Side-chain choices for an Fv against a Micromonospora Rho N-terminal domain-containing protein

This site asks an antibody to handle charge and grease in the same small area. Its helices and loops mix arginines, a lysine and glutamates with several leucines, beside a glycine-containing stretch that offers mostly backbone. A binder has to cover the nonpolar surface without leaving charged groups stripped of water and unpaired.

The target is a Rho termination factor-like N-terminal domain-containing protein from Micromonospora: MNGRDATADAVDRLATMASRAEGTAYLSPWPLRDLRELAAELGLRGVGALRKAELVERLVEHTIGYRLTSTALRRR

The starting Fv is: VH: QITLKESGPTLVKPTQTLTLTCTFSGFSLSTTVGRDSWIRQPPGKALEWLASIFWDDRKSYNPSLKSRLTVTKDTSKNQVVLTMTNMDPVDTATYYCARAVSPDEEYWGQGTLVTVSS VL: DIQMTQSPSSLSTSVGDRVTITCRASQDIDEYFAWYQQKPGKAPKLLIYDADNLKSGVASRFSGSGSGTDFTFTISSLQPEDVATYFCQQLYSDPTTFGQGTKLEIK

Folding the sequences together gives this model.
Amino acid sequence: MNGRDATADAVDRLATMASRAEGTAYLSPWPLRDLRELAAELGLRGVGALRKAELVERLVEHTIGYRLTSTALRRR
Amino acid sequence: QITLKESGPTLVKPTQTLTLTCTFSGFSLSTTVGRDSWIRQPPGKALEWLASIFWDDRKSYNPSLKSRLTVTKDTSKNQVVLTMTNMDPVDTATYYCARAVSPDEEYWGQGTLVTVSS
Amino acid sequence: DIQMTQSPSSLSTSVGDRVTITCRASQDIDEYFAWYQQKPGKAPKLLIYDADNLKSGVASRFSGSGSGTDFTFTISSLQPEDVATYFCQQLYSDPTTFGQGTKLEIK
């Protein structure tokens, strides 16, 4: 295992995931403090009032969901 | 200074639809992040969450009441609106709107008592 | 749904006494938890967020502790202005739920 920051490793890992379900399963066990730190690293704003599932969903949408639902797909 | 104010009828007959409006002052709903919620409190009882609407227009509802509730946002009027159908005397409560920006930053209206009776 | 069991339901004690109120969650909610004060006819006032962080402007005699399922609220030395109902909230999942409150009175 390399000595990378856990947040940086998580960003790299999420970037390669193929589905929202995989991302959700990965993040759901994370404690609140770590989820908020990941959100800050990713530049997410307005996450402080989210429940656990909403925070996980927002993180998944920002990383995996954005990639799966690009502007071209939304314009269909 | 951020303030919230609930407005709407104070007396509603059974089966009628209640519409409550939360008007925000001191900031713009269109430009600020946050969660806006409706919460009620029957006299002498615990608070009960009803619905929330987020800055990005996502919504969540108390599942026990979801079929009766609609929450919407009108950013041009700086308002959040709650509609609750088929009112019953057990729905008599003080209704609050509240805004949460972060775990330590939240704002509550004064509340409005809604009485449901014949 | 996550149930919040709060105790005691009421408490009567003297100025200067230490007050302890507890909430238990029906499942692990990490630190997604807050304490409120509510006076008659008023909206709730947030005192403690994320289980143990004192909100800015709130008196230092108020404190909270706990994580997971068991949470404690303490007033180190009761003052006359602390007469109110105190209650907890879980912010872990919707529906967010509240304890039924502890009515605090002075003897």
């Amino acid at each position: 295992m390399n000595g990378r920051d856990a947040t940086a490793d998580a960003v790299d890992r999420l970037a390669t995931m193929a589905s929202r379900a995989e991302g959700t399963a990965y993040l759901s066990p994370w404690p609140l403090r770590d989820l908020r730190e990941l959100a800050a690293e990713l530049g997410l704003r307005g996450v402080g009032a989210l429940r656990k599932a909403e925070l996980v969903e927002r993180l998944v949408e920002h990383t995996i969901g954005y990639r799966l639902t690009s502007t071209a797909l939304r314009r269909r | 200074q951020i303030t919230l104010k609930e407005s709407g009828p104070t007396l509603v007959k059974p089966t009628q639809t209640l519409t409550l409006t939360c008007t925000f002052s001191g900031f713009s709903l269109s430009t600020t992040v946050g969660r806006d919620s409706w919460i009620r409190q029957p006299p002498g009882k615990a608070l009960e969450w009803l619905a929330s609407i987020f800055w990005d227009d996502r919504k969540s509802y108390n599942p026990s009441l979801k079929s009766r509730l609609t929450v919407t946002k009108d950013t041009s009027k700086n308002q959040v609106v709650l509609t609750m159908t088929n009112m019953d005397p057990v729905d008599t409560a003080t209704y609050y709107c509240a805004r949460a920006v972060s775990p330590d930053e939240e704002y509550w209206g004064q509340g409005t008592l809604v009485t449901v009776s014949s | 749904d996550i149930q919040m069991t709060q105790s005691p339901s009421s408490l009567s004690t003297s100025v200067g006494d230490r007050v302890t109120i507890t909430c238990r969650a029906s499942q692990d909610i990490d630190e997604y938890f807050a304490w409120y004060q509510q006076k008659p006819g008023k909206a709730p006032k947030l005192l403690i967020y994320d289980a143990d962080n004192l909100k800015s402007g709130v008196a230092s005699r108020f404190s909270g502790s706990g994580s997971g399922t068991d949470f404690t609220f303490t007033i180190s030395s009761l003052q006359p202005e602390d007469v109110a109902t105190y209650f907890c909230q879980q912010l872990y999942s919707d529906p967010t739920t509240f304890g039924q409150g502890t009515k605090l009175e002075i003897k």

Numbering runs sequentially along each chain, and antibody residues are labeled heavy or light. The structures are computed, and every verdict on binding is a prediction from the modeled interface, with nothing measured. Each round makes substitutions in the working design, the best variant so far, and is compared with it.

Round 1. Heavy D56T + light D30K is predicted to bind far more weakly. Heavy D56 forms a salt bridge with target R58, and light D30 hydrogen bonds to the backbone of target L32. The variant cannot be placed reliably, so its contacts are unknown. Removing two carboxylates and adding a lysine probably suits this basic surface poorly, though neither substitution can be blamed separately.

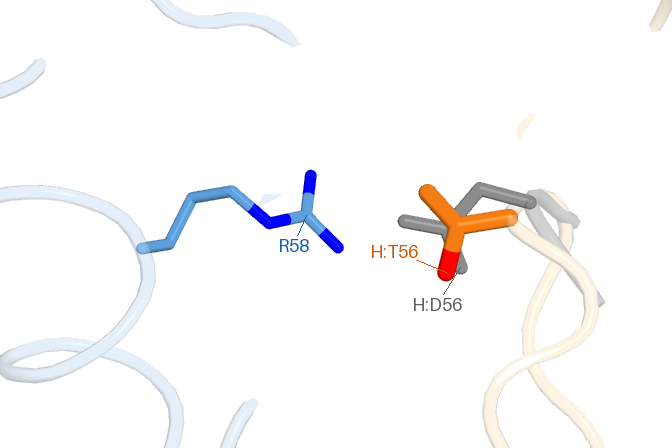
Heavy D56T near target R58, overlaid on the earlier pose, with the old side chain gray, the new one orange and the target residue blue. The close-ups each come from a single predicted structure, whose polar contacts are dashed; some don't hold up in repeat predictions, and the text doesn't count them.

Round 2. Light D30I + light E31V also gives much weaker predicted binding, with no dependable pose. These branched hydrocarbons can reproduce neither the light D30 hydrogen bond to the target L32 backbone nor the light E31 salt bridge with target R33. At least one of those polar contacts seems to matter.

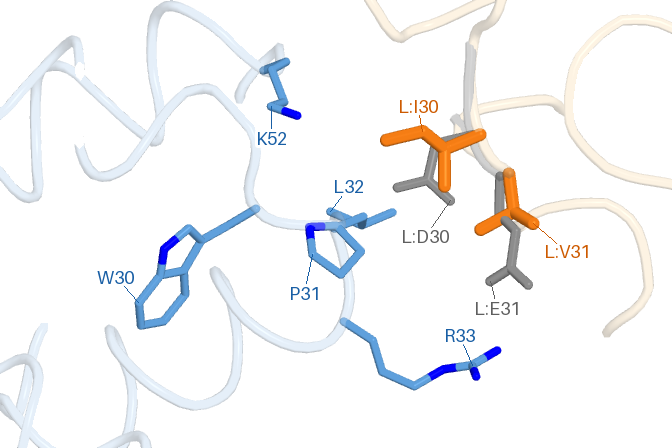
Light D30I + light E31V on the earlier pose, beside target P31, L32 and R33.

Round 3. Light Y32W is predicted to bind far more tightly and becomes the working design. The tyrosine lies against target L32 and K52, while the tryptophan keeps both and also reaches target R51 and L55. The larger indole plausibly covers more of a patch made of leucines and the aliphatic stems of basic residues. Nearby, light D50 gains contact with target L32, and light D52 forms a salt bridge with target R33.

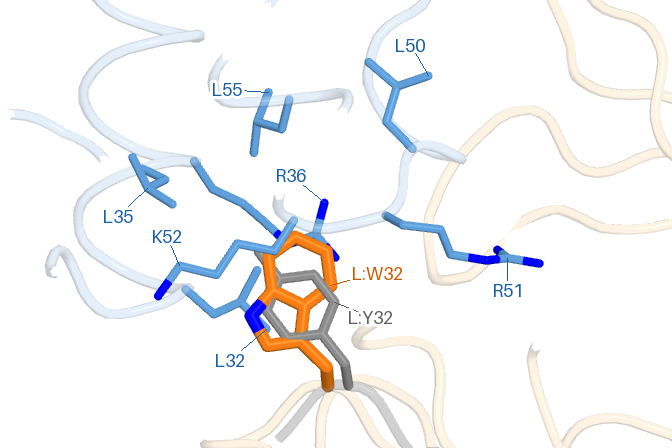
Light Y32W among target L32, R51, K52 and L55.

Round 4. With heavy V33P + heavy S102D, predicted binding is tighter, and both substitutions carry forward. Heavy V33 rests against target G46, which the proline only grazes. Heavy position 102 goes from brushing target G48 to brushing both G46 and G48. These contacts do not explain the gain. Proline might stiffen CDR-H1, or aspartate might complement the site's positive charge.

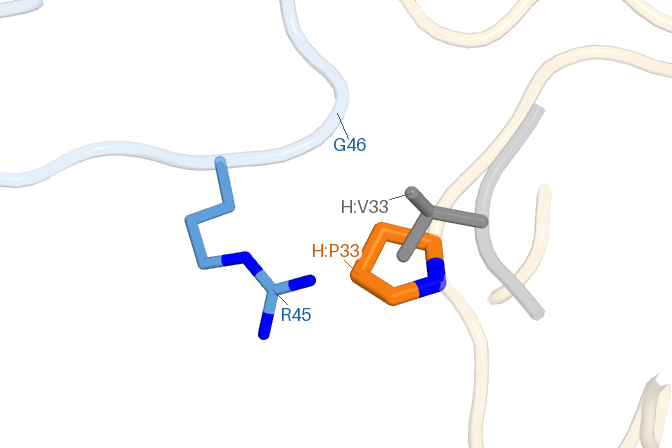
Heavy V33P beside target R45 and G46.

Round 5. Light Y92D is predicted to bind much more weakly. The tyrosine lies against target K52, and the two residues share a backbone hydrogen bond. An aspartate might look like a natural partner for lysine, but the variant has no trustworthy pose. The inference is that a short carboxylate cannot replace the surface a ring provides.

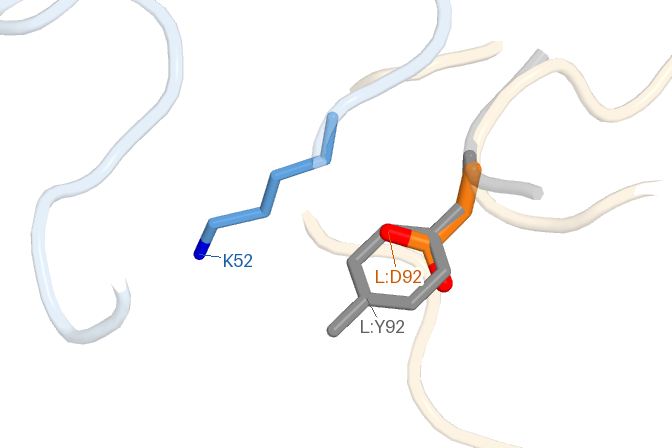
Light Y92D superimposed on the earlier pose, next to target K52.

Round 6. Light W32Q sharply weakens predicted binding. Of the tryptophan's four target partners, glutamine keeps only L32. Light D30 also loses its hold on target P31 and L32, and heavy R35 stops packing against target R51. New contacts from heavy T31, P33 and W55 to target R45 apparently fail to compensate, suggesting that the indole helps seat the wider interface.

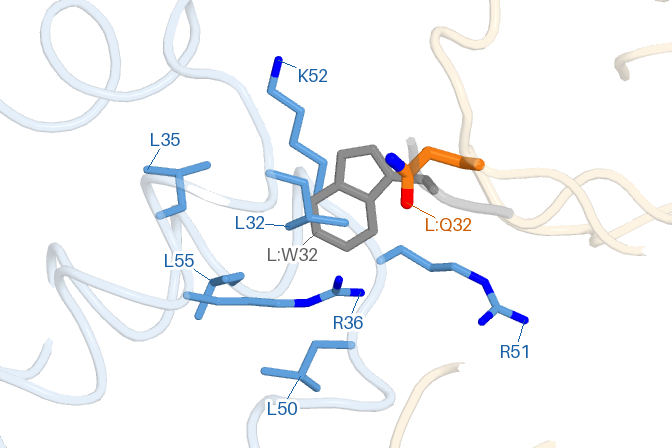
Light W32Q with target L32, R51, K52 and L55.

Round 7. Heavy R35Y is expected to bind far more weakly. The arginine hydrogen bonds to the target A49 backbone, packs against target A49 and R51, and forms a salt bridge with target E54. Tyrosine lacks both its charge and its multiple hydrogen bond donors, a likely reason for the loss, although the variant's placement is too uncertain to inspect.

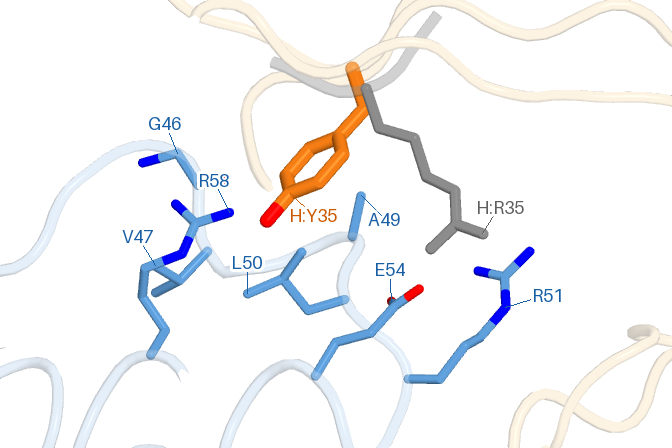
Heavy R35Y laid over the earlier pose, near target A49, R51 and E54.

Round 8. For heavy F54S + light D50S, the prediction is much weaker binding. Heavy position 54 trades packing against target L50 for a hydrogen bond to target R58. Light position 50 gives up contact with target L32, and its salt bridge with target R36 becomes a hydrogen bond. Heavy V101 gains backbone hydrogen bonds with target V47 and G48, but heavy R35 and light L91 no longer pack against target R51. The new bonds seem a poor exchange for the lost packing and charge pairing, with either serine possibly responsible.

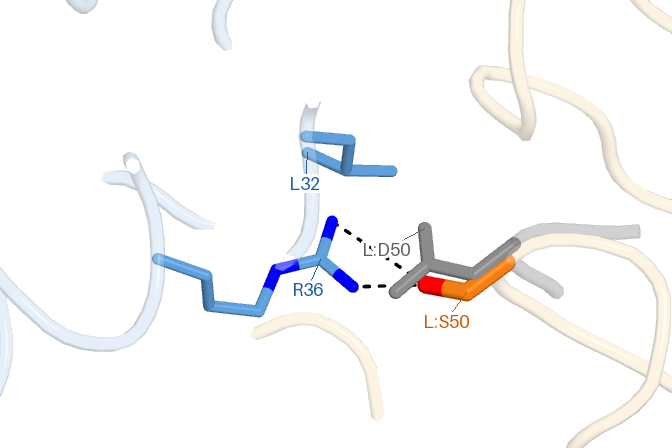
Light D50S beside target L32 and R36.

Round 9. Light L91E + light Y92E is predicted to bind far more weakly and yields no reliable pose. The original side chains lie against target R51 and K52, respectively. As in round 5, offering acids to these basic residues does not help, perhaps because this part of CDR-L3 needs to cover their hydrocarbon stems.

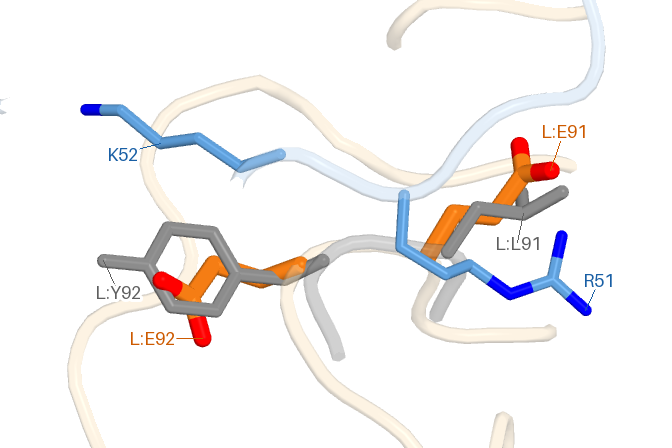
Light L91E + light Y92E on the earlier pose, with target R51 and K52.

Round 10. Heavy D102S + light W32L brings a large drop in predicted binding. Heavy D102 only skims target G46 and G48, whereas light W32 covers target L32, R51, K52 and L55. Losing the broad indole is the likelier cause, but the substitutions come together and the new contacts cannot be modeled with confidence.

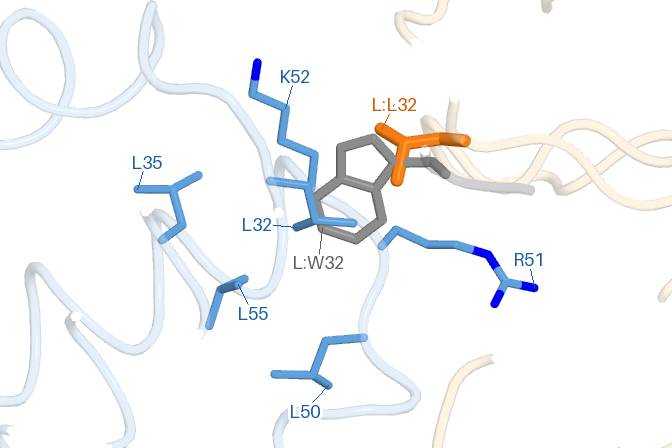
Light W32L amid target L32, R51, K52 and L55.

Round 11. Heavy R35E is predicted to bind more weakly. The arginine sits near the like charge of target R51, and glutamate turns that into a salt bridge, but gives up the bonds to target A49 and E54. Heavy R58 picks up target E54, heavy S60 hydrogen bonds to target R51, and heavy P103 gains target A49 while losing R36. Light Y92 also loses its backbone bond with target K52. The arginine's network appears to be worth the nearby repulsion.

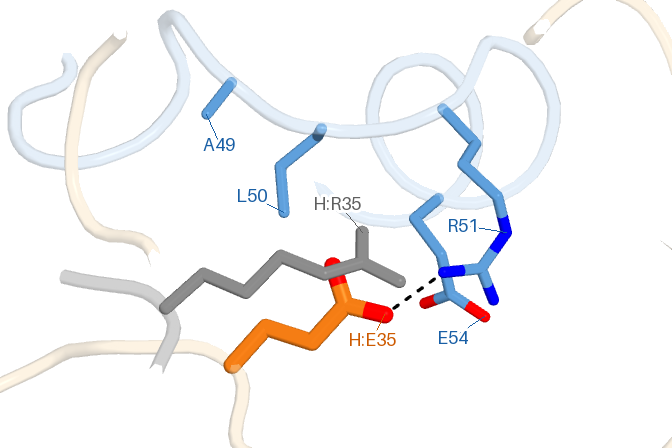
Heavy R35E near target A49, R51 and E54.

Round 12. Heavy F54L + heavy V101F is predicted to bind more tightly, so both join the working design. Leucine keeps the phenylalanine's contact with target L50, suggesting that an aliphatic side chain is enough there. Heavy F101 only brushes target G48 and A49, where valine skims G46 through A49, and light L91 loses its packing against target R51. The contacts give no clear reason for the improvement, and neither substitution can take the credit alone.

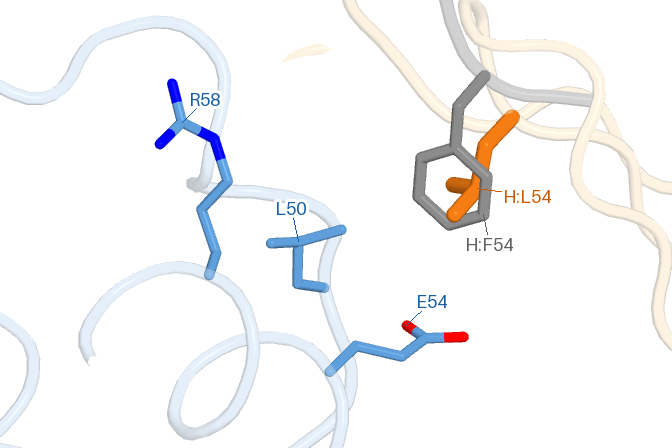
Heavy F54L with target L50, E54 and R58.

Round 13. Heavy T31S + heavy R58K leaves predicted binding about the same, and neither is kept. Heavy position 31 has no persistent target contact with either side chain. Heavy K58 preserves the arginine's salt bridge with target E57, so either positive group seems to serve.

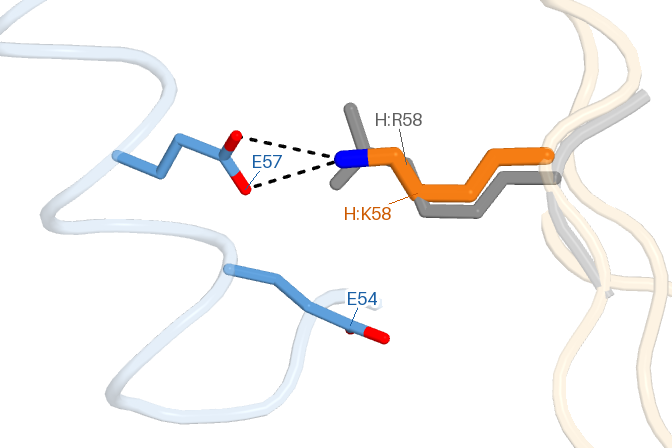
Heavy R58K beside target E54 and E57.

Round 14. Heavy R35F + light D52E is computed to bind far more weakly. Phenylalanine lies against target A49, L50 and R51, but cannot make the arginine's hydrogen bond to target A49 or its salt bridge with target E54. Heavy P33 also loses contact with target G46. Light position 52 has no stable target contact before or after this change, which points toward the lost arginine, in line with rounds 7 and 11.

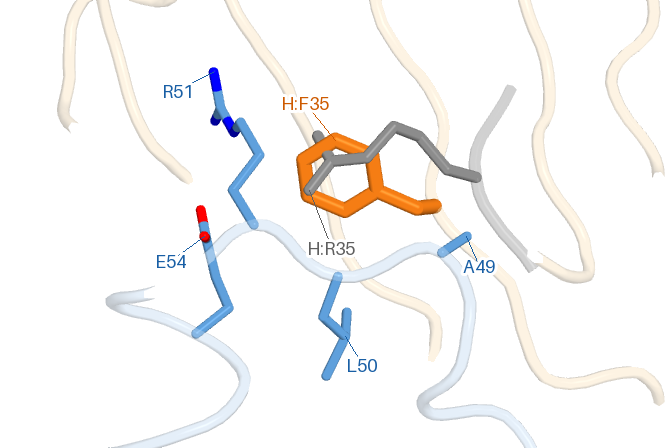
Heavy R35F among target A49, L50, R51 and E54.

Round 15. Light W32Q + light Y92W makes predicted binding much weaker. Glutamine again reaches only target L32, while light W92 still packs against target K52 but lacks the backbone hydrogen bond. Light L91 regains target R51, yet light D30 loses target P31 and L32, and light D50 also loses L32. A tryptophan at light 92 apparently cannot stand in for the one at light 32.

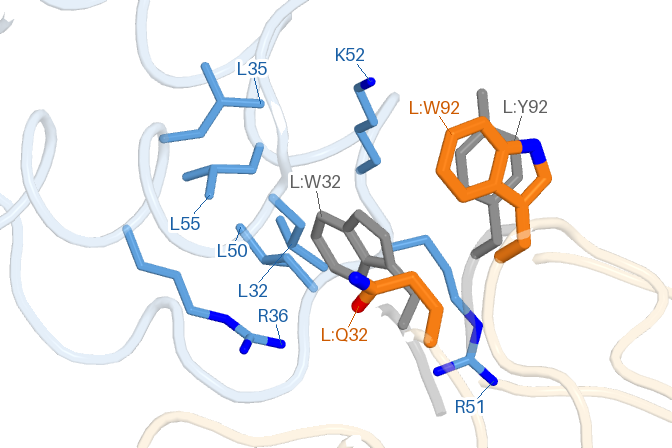
Light W32Q + light Y92W with target L32, R51, K52 and L55.

Round 16. Heavy F101Y + light D94E is predicted to bind much more weakly, although both substitutions are conservative. Heavy F101 hardly meets target G48 and A49, while light D94 pairs with target R51 close to the like charge of target E54. A longer acid could upset that spacing, or the added hydroxyl could fit poorly. Without a dependable pose, the cause stays open.

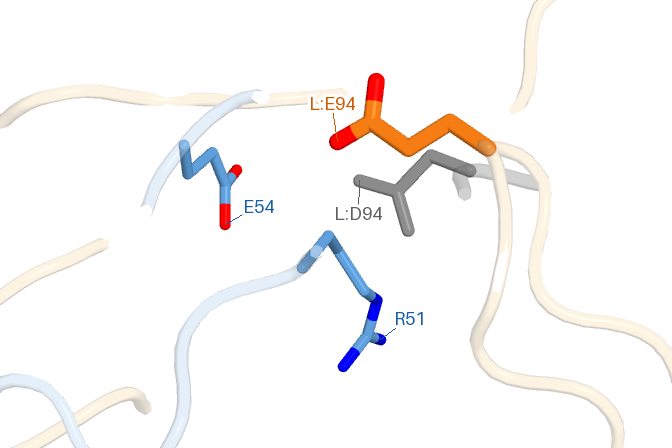
Light D94E overlaid on the earlier pose, near target R51 and E54.

Round 17. With heavy P103E, predicted binding is essentially unchanged, and the proline stays. Glutamate keeps the packing against target R36 and G48, adding a salt bridge to the former and a backbone hydrogen bond to the latter. Heavy D102 also bonds to the target G48 backbone, while heavy P33 loses target G46. The cost of desolvating a charge and loosening the loop may cancel the extra bonds.

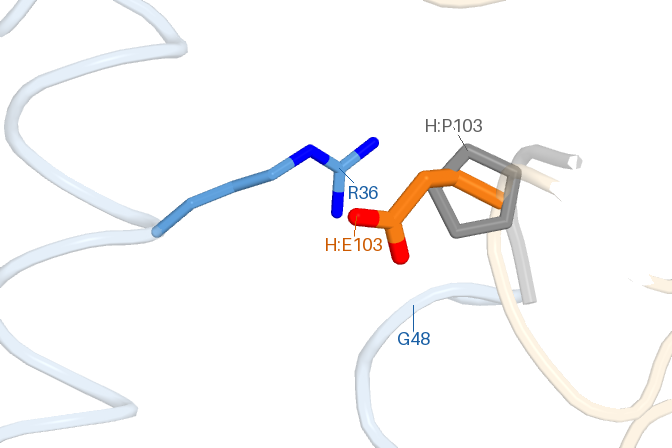
Heavy P103E beside target R36 and G48.

The best-ranked variant is the working design from round 12, carrying heavy V33P + heavy F54L + heavy V101F + heavy S102D + light Y32W. Its interface is modeled with confidence, and it is predicted to bind far more tightly than the starting Fv.

Its sequence is: VH: QITLKESGPTLVKPTQTLTLTCTFSGFSLSTTPGRDSWIRQPPGKALEWLASILWDDRKSYNPSLKSRLTVTKDTSKNQVVLTMTNMDPVDTATYYCARAFDPDEEYWGQGTLVTVSS VL: DIQMTQSPSSLSTSVGDRVTITCRASQDIDEWFAWYQQKPGKAPKLLIYDADNLKSGVASRFSGSGSGTDFTFTISSLQPEDVATYFCQQLYSDPTTFGQGTKLEIK

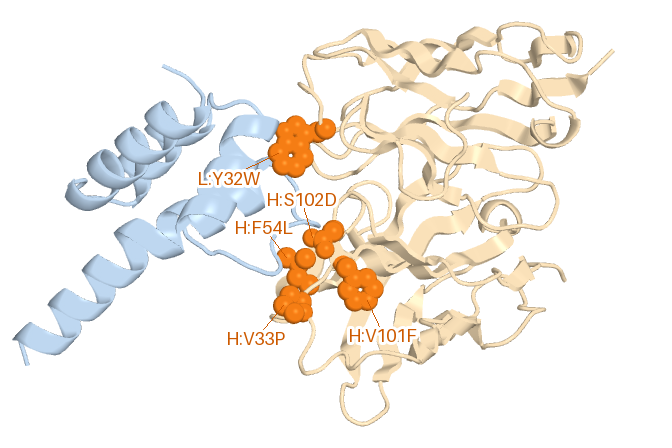
The whole final complex, with the target pale blue, the Fv pale orange and side chains that differ from the start as orange spheres.

For this target, the predictions favor aromatic packing surrounded by well-placed charges. The clearest preferences are tryptophan at light 32, over target L32, R51, K52 and L55; tyrosine at light 92, against target K52; and arginine at heavy 35, linking the target A49 backbone with E54. Paired substitutions give less direct support for keeping light D30 at the target L32 backbone, the acids light E31, D50 and D94 opposite target R33, R36 and R51, and a hydrophobic side chain at heavy 54 against target L50.

There is more freedom at heavy 58, where arginine or lysine pairs with target E57, and at heavy 103, which takes proline or glutamate. Heavy P33, F101 and D102 belong to favored pairs, but their separate contributions are unresolved. The predictions argue against shrinking light 32, putting an acid at light 92, or making heavy 35 aromatic or acidic, even where the exchange offers a new salt bridge.